Side-chain choices in a minibinder against methylated-DNA--protein-cysteine methyltransferase

Target, the DNA repair protein methylated-DNA--protein-cysteine methyltransferase: MPSGTMSRMSEELPAYAERVLEVTERIPPGRVMTYGDVAEWLGEGGPRQVGRVMALYGGAVPWWRVVRADGVPLPGSERRALEHYRTEGTPLRETPSGEPRIAMRRARWDGRDERDGGDEAHI

Starting binder, 65 residues: SLLEKLKEAIPIFFLVMKERGKPVTESSILDFLKHFFSMLPILLSGSDDEFLKRDEEEFRRRKGR

Predicted complex (target, then binder):
């Protein structure tokens, strides 16, 4: 008789997937990481592995903060993603055609606190 | 299939919401469903490499490949 028939039910979320979701929740409002940035942060996997986790499990975390390197909002969820970006103050850039994209140079989070950005030179 | 993947993802959504102390509301369920149906067809086309092509190229450069 096989033992432990139910021993693996608590493992339905692989440890790697949990780490990806945890990093996603650590991204501050108004900042983003690319799929590759998340992989580099974890030191494990690549953009594809992160993307698969986000596709299956990302709906429970701030999924709009994990984005493609080109800054184009997720196809099929553009309006919802843009609502989140506007609410959170995520820097956006308008293309010549008027389509908004994430201003990646300003929005990209490197995993460090930014404490002094608001205190600079009003003098 | 899309339906099979949805049946797999739903219990995980509820598990993650419970473990992270997040309320399950109509809004959070809708957000989950819309995100799921936006991303998963890309994977089912067998072309997540195409979706993340630029990301993969940049990632390879960081690793010196």
């Amino acid at each position: 008789m096989p033992s432990g028939t139910m021993s693996r039910m608590s493992e339905e979320l692989p440890a790697y997937a949990e780490r990806v979701l945890e990093v996603t929740e650590r991204i501050p409002p108004g900042r983003v990481m690319t799929y590759g940035d998340v992989a580099e942060w974890l030191g494990e996997g690549g953009p594809r592995q992160v993307g698969r986790v986000m596709a299956l499990y990302g709906g429970a975390v701030p999924w709009w903060r994990v984005v493609r390197a080109d800054g184009v909002p997720l196809p099929g969820s553009e309006r919802r993603a843009l609502e989140h970006y506007r609410t959170e103050g995520t820097p956006l850039r308008e293309t010549p055609s008027g389509e908004p994209r994430i201003a990646m140079r300003r929005a990209r989070w490197d995993g460090r606190d930014e404490r002094d950005g608001g205190d600079e030179a009003h003098i | 299939s899309l339906l099979e993947k949805l049946k797999e993802a739903i219990p995980i959504f509820f598990l993650v919401m419970k473990e992270r102390g997040k309320p399950v509301t109509e809004s959070s369920i809708l957000d989950f469903l819309k995100h799921f149906f936006s991303m998963l067809p890309i994977l089912l086309s067998g072309s997540d490499d195409e979706f993340l092509k630029r990301d993969e190229e940049e990632f390879r450069r960081r690793k010196g490949r």

The binder's first helix lies near target Leu21, Glu25 and Ala60. Its second covers target Ala55, Trp63, Leu74 and Arg80, and its third runs past target Pro47, Arg68 and Ala69 toward Asp37 and Glu40. All structures and outcomes here are predicted, not measured.

Each mutant of the binder is built on and compared with the reference, the best design so far, initially the starting sequence.

What does R54Q do in helix 3, where Arg54 rests against target Ala69 and Asp70? Predicted binding is about the same, so the reference stays. Glutamine keeps both contacts, suggesting that the charge matters little.

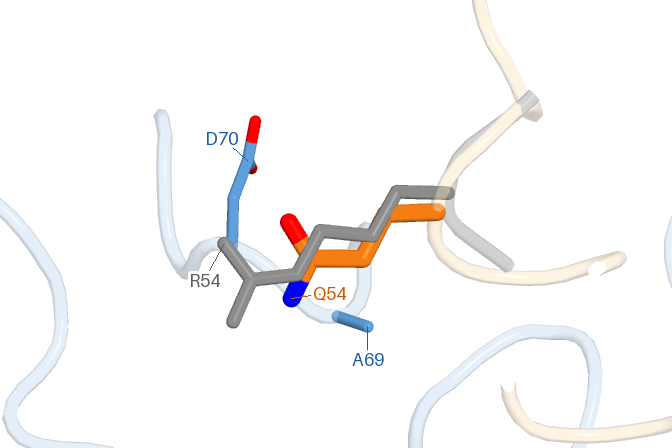
R54Q beside target Ala69 and Asp70, with the old side chain gray, the new orange and target residues blue. Each close-up shows one of several predicted models, with close polar atoms joined by dashes; the discussion ignores those that don't recur across predictions.

How do A9W and V16K fare in helix 1? Ala9 grazes target Leu56, and Val16 sits against target Leu21 and Ala60. The pair is expected to hurt. Tryptophan reaches target Leu56 and Tyr57, but lysine trades valine's partners for target Leu13, perhaps because a charge suits that nonpolar patch poorly.

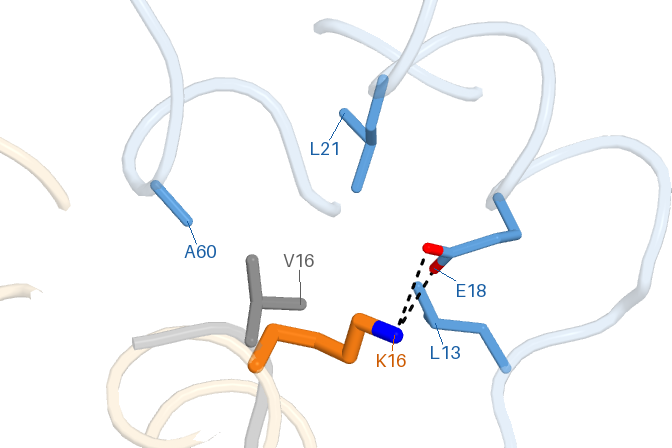
V16K with target Leu13, Leu21 and Ala60.

What about K22E with R62K? Lys22, in a loop, bonds to target Glu25 and the Ala60 backbone, while Arg62 forms salt bridges with target Asp37 and Glu40. The prediction hardly moves. Glutamate makes no lasting contact and lysine keeps only the Asp37 bridge, but binder Arg20 picks up the backbone bond, possibly compensating.

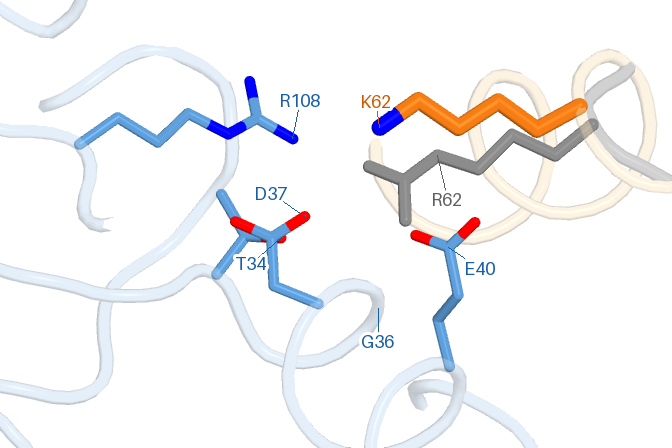
R62K with target Asp37, Glu40 and Arg108.

What follows from S38F and F59I? Ser38 hydrogen-bonds to target Gly76 and Ser77, and Phe59 lies across target Gly36, Ala39, Glu40, Gly46 and Pro47. This mutant is predicted to destabilize the complex. Serine's bonds vanish, and isoleucine reaches only Gly36 and Glu40. A flat ring probably covers this glycine-rich surface better.

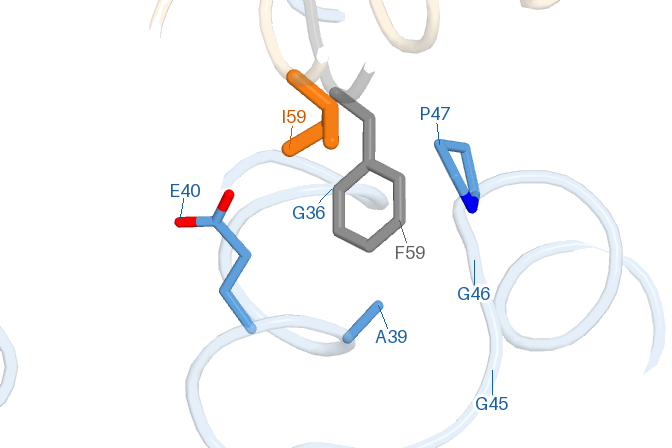
F59I with target Gly36, Glu40 and Pro47.

How do M39G and D48P compare with the reference? Met39 nestles among target Tyr35, Gly51, Met54, Ala55 and Leu74, and Asp48 pairs with target Arg52. Together the mutations are expected to hurt. Glycine only brushes Ala55 and proline loses the salt bridge. Both may also unsettle their helices.

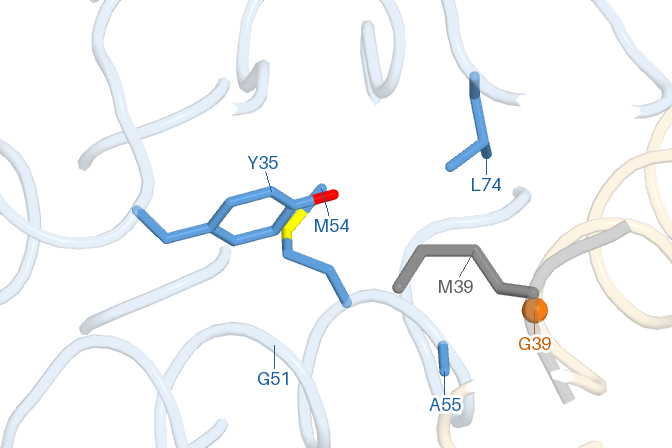
M39G with target Tyr35, Ala55 and Leu74.

What if R54W accompanies F59K? Arg54 touches target Ala69 and Asp70, and Phe59 covers the patch around target Gly36 and Pro47. The prediction is a destabilized complex. Tryptophan finds target Tyr35, Arg68, Leu74 and Pro75, but lysine scarcely reaches target Glu40, so the lost ring may outweigh the gain.

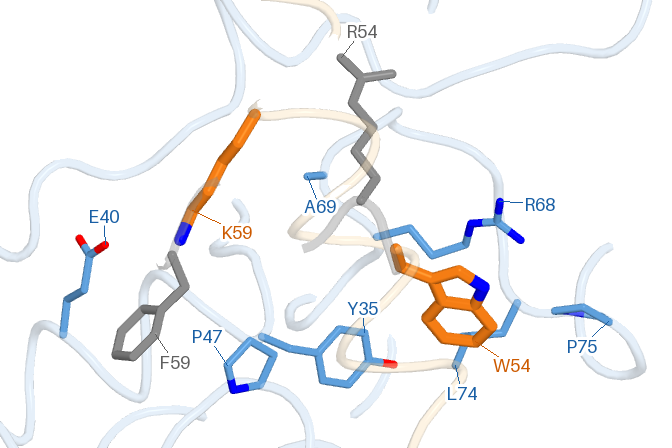
R54W and F59K with target Tyr35, Glu40 and Arg68.

What comes of M17I and D55S? Met17 touches target Ala60, while Asp55 fits against target Pro47, Arg68 and Ala69, hydrogen-bonding to the Ala69 backbone. The combination is expected to hurt. Isoleucine keeps its contact, and serine keeps the bond but packs only against Pro47. Aspartate's size and charge may fit better beside Arg68.

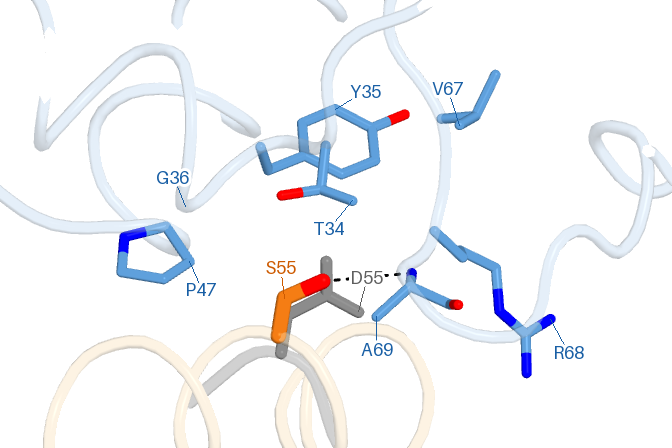
D55S with target Pro47, Arg68 and Ala69.

Does K63Y matter, given that Lys63, late in helix 3, has no lasting target contact? It is predicted to stabilize the complex and joins the reference. Tyrosine hydrogen-bonds to target Asp37 and leans on Glu40, so its hydroxyl and ring probably extend the interface along this acidic edge.

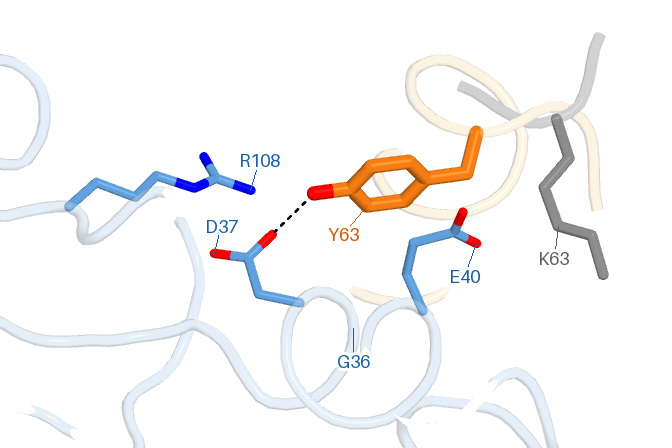
K63Y with target Asp37 and Glu40, the old binder overlaid on the new pose.

What do K34T and L43V do in helix 2? Lys34 lies against target Arg80, and Leu43 against target Arg52 and Ala55. They are expected to help, and both are carried forward. Threonine touches target Trp63, Ser77 and Arg80, while valine keeps leucine's partners. Removing a positive charge beside Arg80 may contribute, though neither mutation is tested alone.

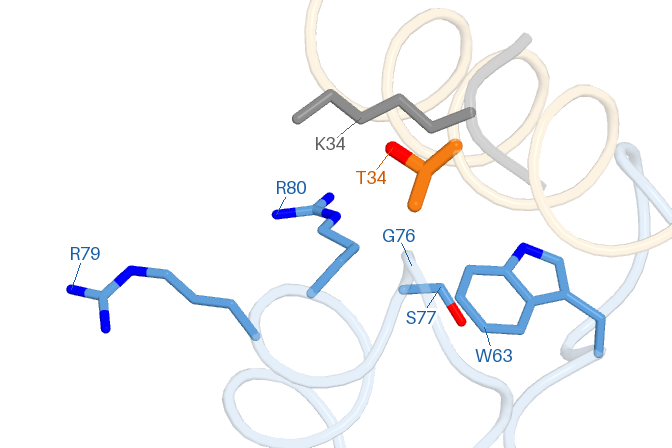
K34T with target Trp63, Ser77 and Arg80.

How about D31Y with F59L? Asp31 forms a salt bridge with target Arg80 and hydrogen bonds with target Trp63 and His84, and Phe59 occupies its glycine-rich patch. The pair is predicted to destabilize the complex greatly. Tyrosine bonds to Trp63 and His84 but loses the bridge, and leucine touches only target Glu40 and Pro47. Either loss could be responsible.

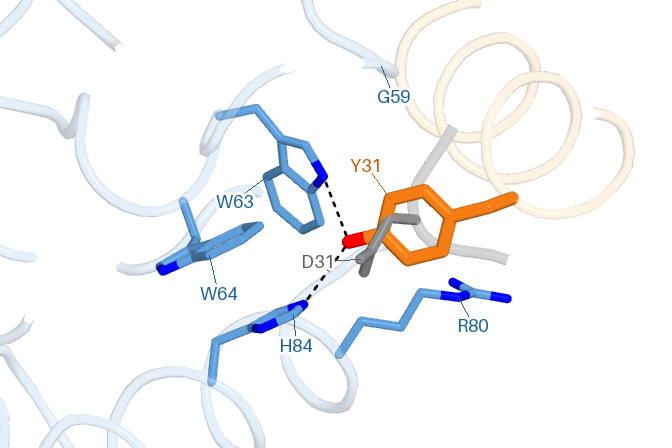
D31Y with target Trp63, Arg80 and His84.

What happens with M39W and L40M? Met39 contacts target Tyr35, Gly51, Ala55 and Leu74, and Leu40 also meets Ala55. This mutant is expected to help and becomes the reference. Tryptophan keeps the same partners, while the new methionine only skims Ala55. The larger ring may fill the space better, but the contacts alone do not explain the gain.

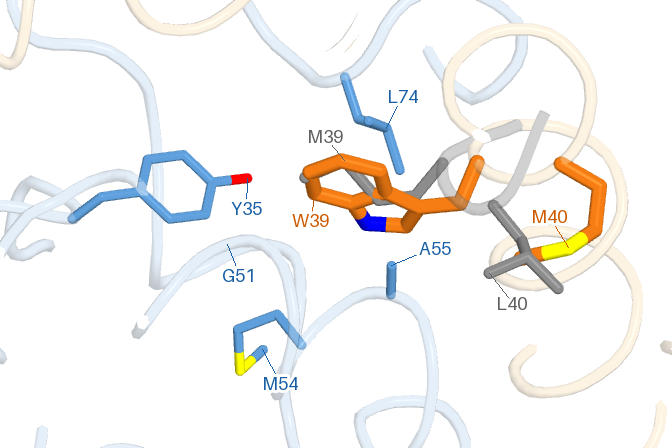
M39W and L40M with target Tyr35, Ala55 and Leu74.

Where do F51W and D55Y lead? Phe51 rests on target Arg68, Leu74 and Pro75, and Asp55 holds the backbone of target Ala69. They are expected to hurt badly. Tryptophan keeps its position's contacts and adds target Tyr35, whereas tyrosine loses the backbone bond and lies against target Arg68 and Asp70. It is probably too bulky for aspartate's niche.

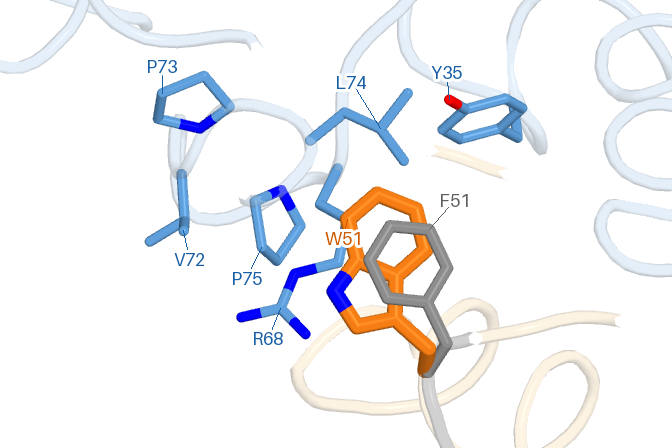
F51W with target Tyr35, Arg68, Leu74 and Pro75.

What is the effect of D31I and D49Q? Asp31 and Asp49 form salt bridges with target Arg80 and Arg48, respectively. Strong destabilization is predicted. Each replacement still touches its arginine, but neither offers a countercharge, and the hydrogen bond to target His84 also goes. Packing apparently cannot replace these polar links.

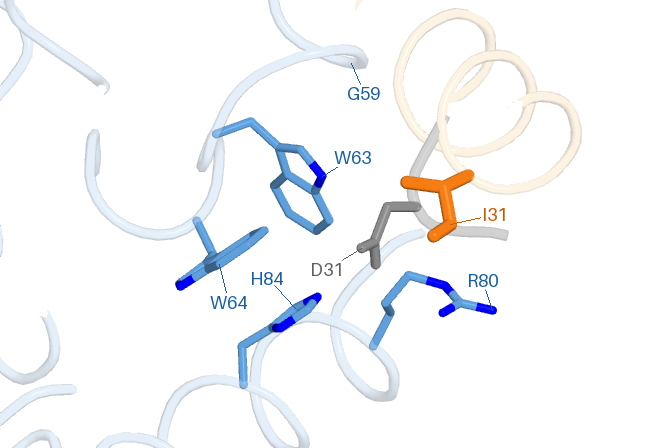
D31I with target Trp63, Arg80 and His84.

Does L30A change anything where Leu30 leans on target Arg80? It is expected to be roughly neutral and is not kept. Alanine hardly reaches the arginine, suggesting that this contact contributes little.

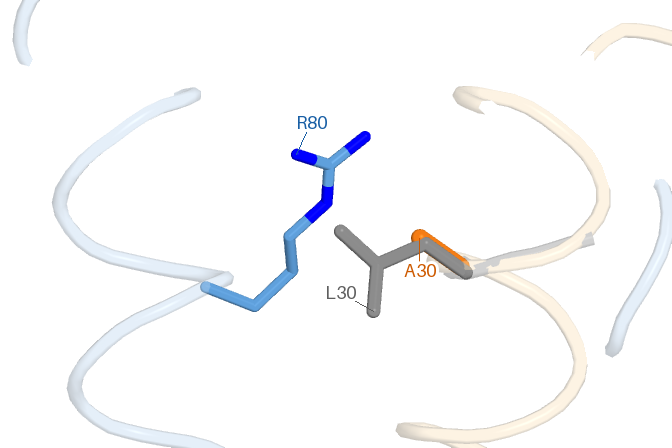
L30A with target Arg80.

How do E19M and D55H fare? Glu19 sits near the like-charged target Glu18, and Asp55 among target Pro47, Arg68 and Ala69. The mutant is predicted to destabilize the complex severely. Methionine removes the repulsion and touches target Leu13 and Glu18, but histidine retains only Arg68, and binder Phe51 loses its backbone bond to that residue. Disruption around position 55 likely dominates.

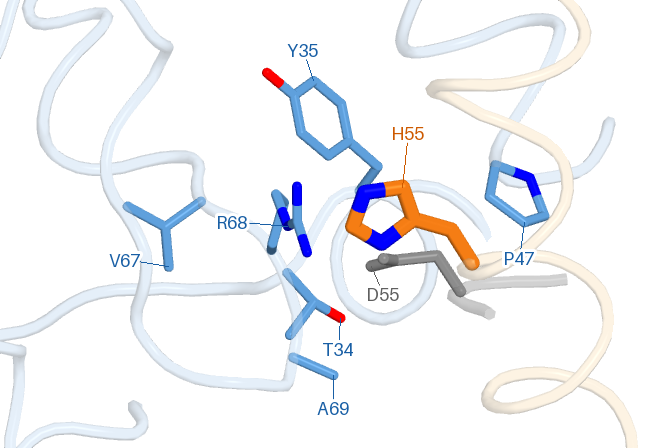
D55H with target Pro47, Arg68 and Ala69.

What about D55N with E56M? Both original residues touch target Pro47, and Asp55 also bonds to target Ala69. This pair is expected to hurt a great deal. Neither replacement holds a steady contact, the binder shifts, and its Phe51 leaves target Leu74 and Pro75. Since asparagine resembles aspartate in size, lost negative charge at either position is a plausible cause.

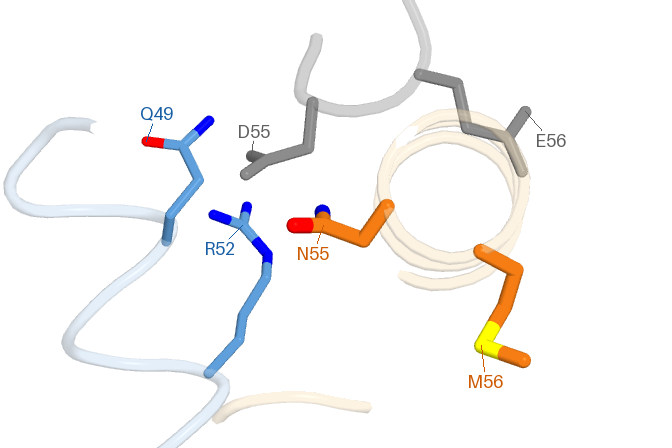
D55N and E56M with target Gln49 and Arg52, the old binder overlaid on the new pose.

What do L30E and H35F bring? Leu30 touches target Arg80, while His35 bonds to the backbone of target Met54 and lies against target Trp63. Predicted stability is essentially unchanged, and the reference stands. Glutamate gains a salt bridge to Arg80 but approaches target Glu83, and phenylalanine exchanges the hydrogen bond for packing against target Met54 and Leu74. Gains and losses may cancel.

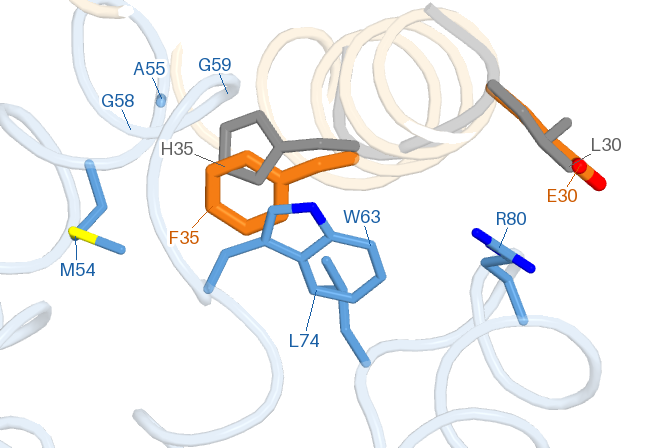
H35F and L30E with target Met54, Trp63 and Arg80.

The best design overall carries K34T, M39W, L40M, L43V and K63Y, which together are predicted to stabilize the complex greatly relative to the start: SLLEKLKEAIPIFFLVMKERGKPVTESSILDFLTHFFSWMPIVLSGSDDEFLKRDEEEFRRRYGR

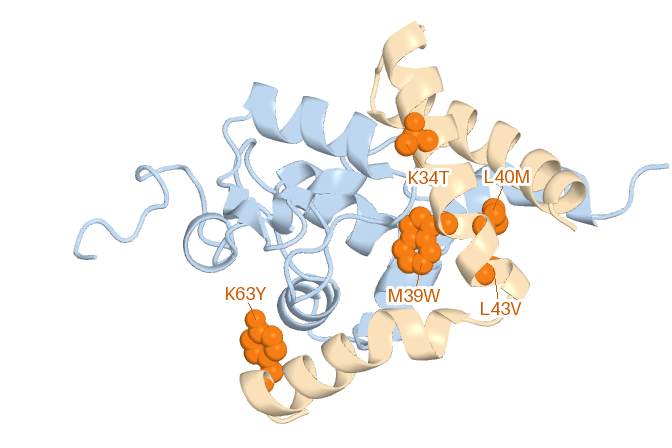
The final complex, with the target pale blue, the binder pale orange and side chains that differ from the start as orange spheres.

What does this target want from a binder? In helix 2, the predictions favor Asp31 facing target Arg80 and His84, a small neutral residue at 34, and a large nonpolar one at 39 against target Tyr35 and Leu74. In helix 3, they favor Asp55 beside target Arg68 and Ala69, Phe59 over the glycine-rich patch, and Tyr63 reaching target Asp37. Helix 1 appears to prefer nonpolar Val16, while binder positions 22, 30, 35, 54 and 62 tolerate some change.

The predictions argue against replacing binder Asp31, Asp55 or Phe59, or emptying position 39, even when contacts are gained elsewhere. Among the favored residues, only Tyr63 is tested alone, so the other preferences are inferred from paired mutations.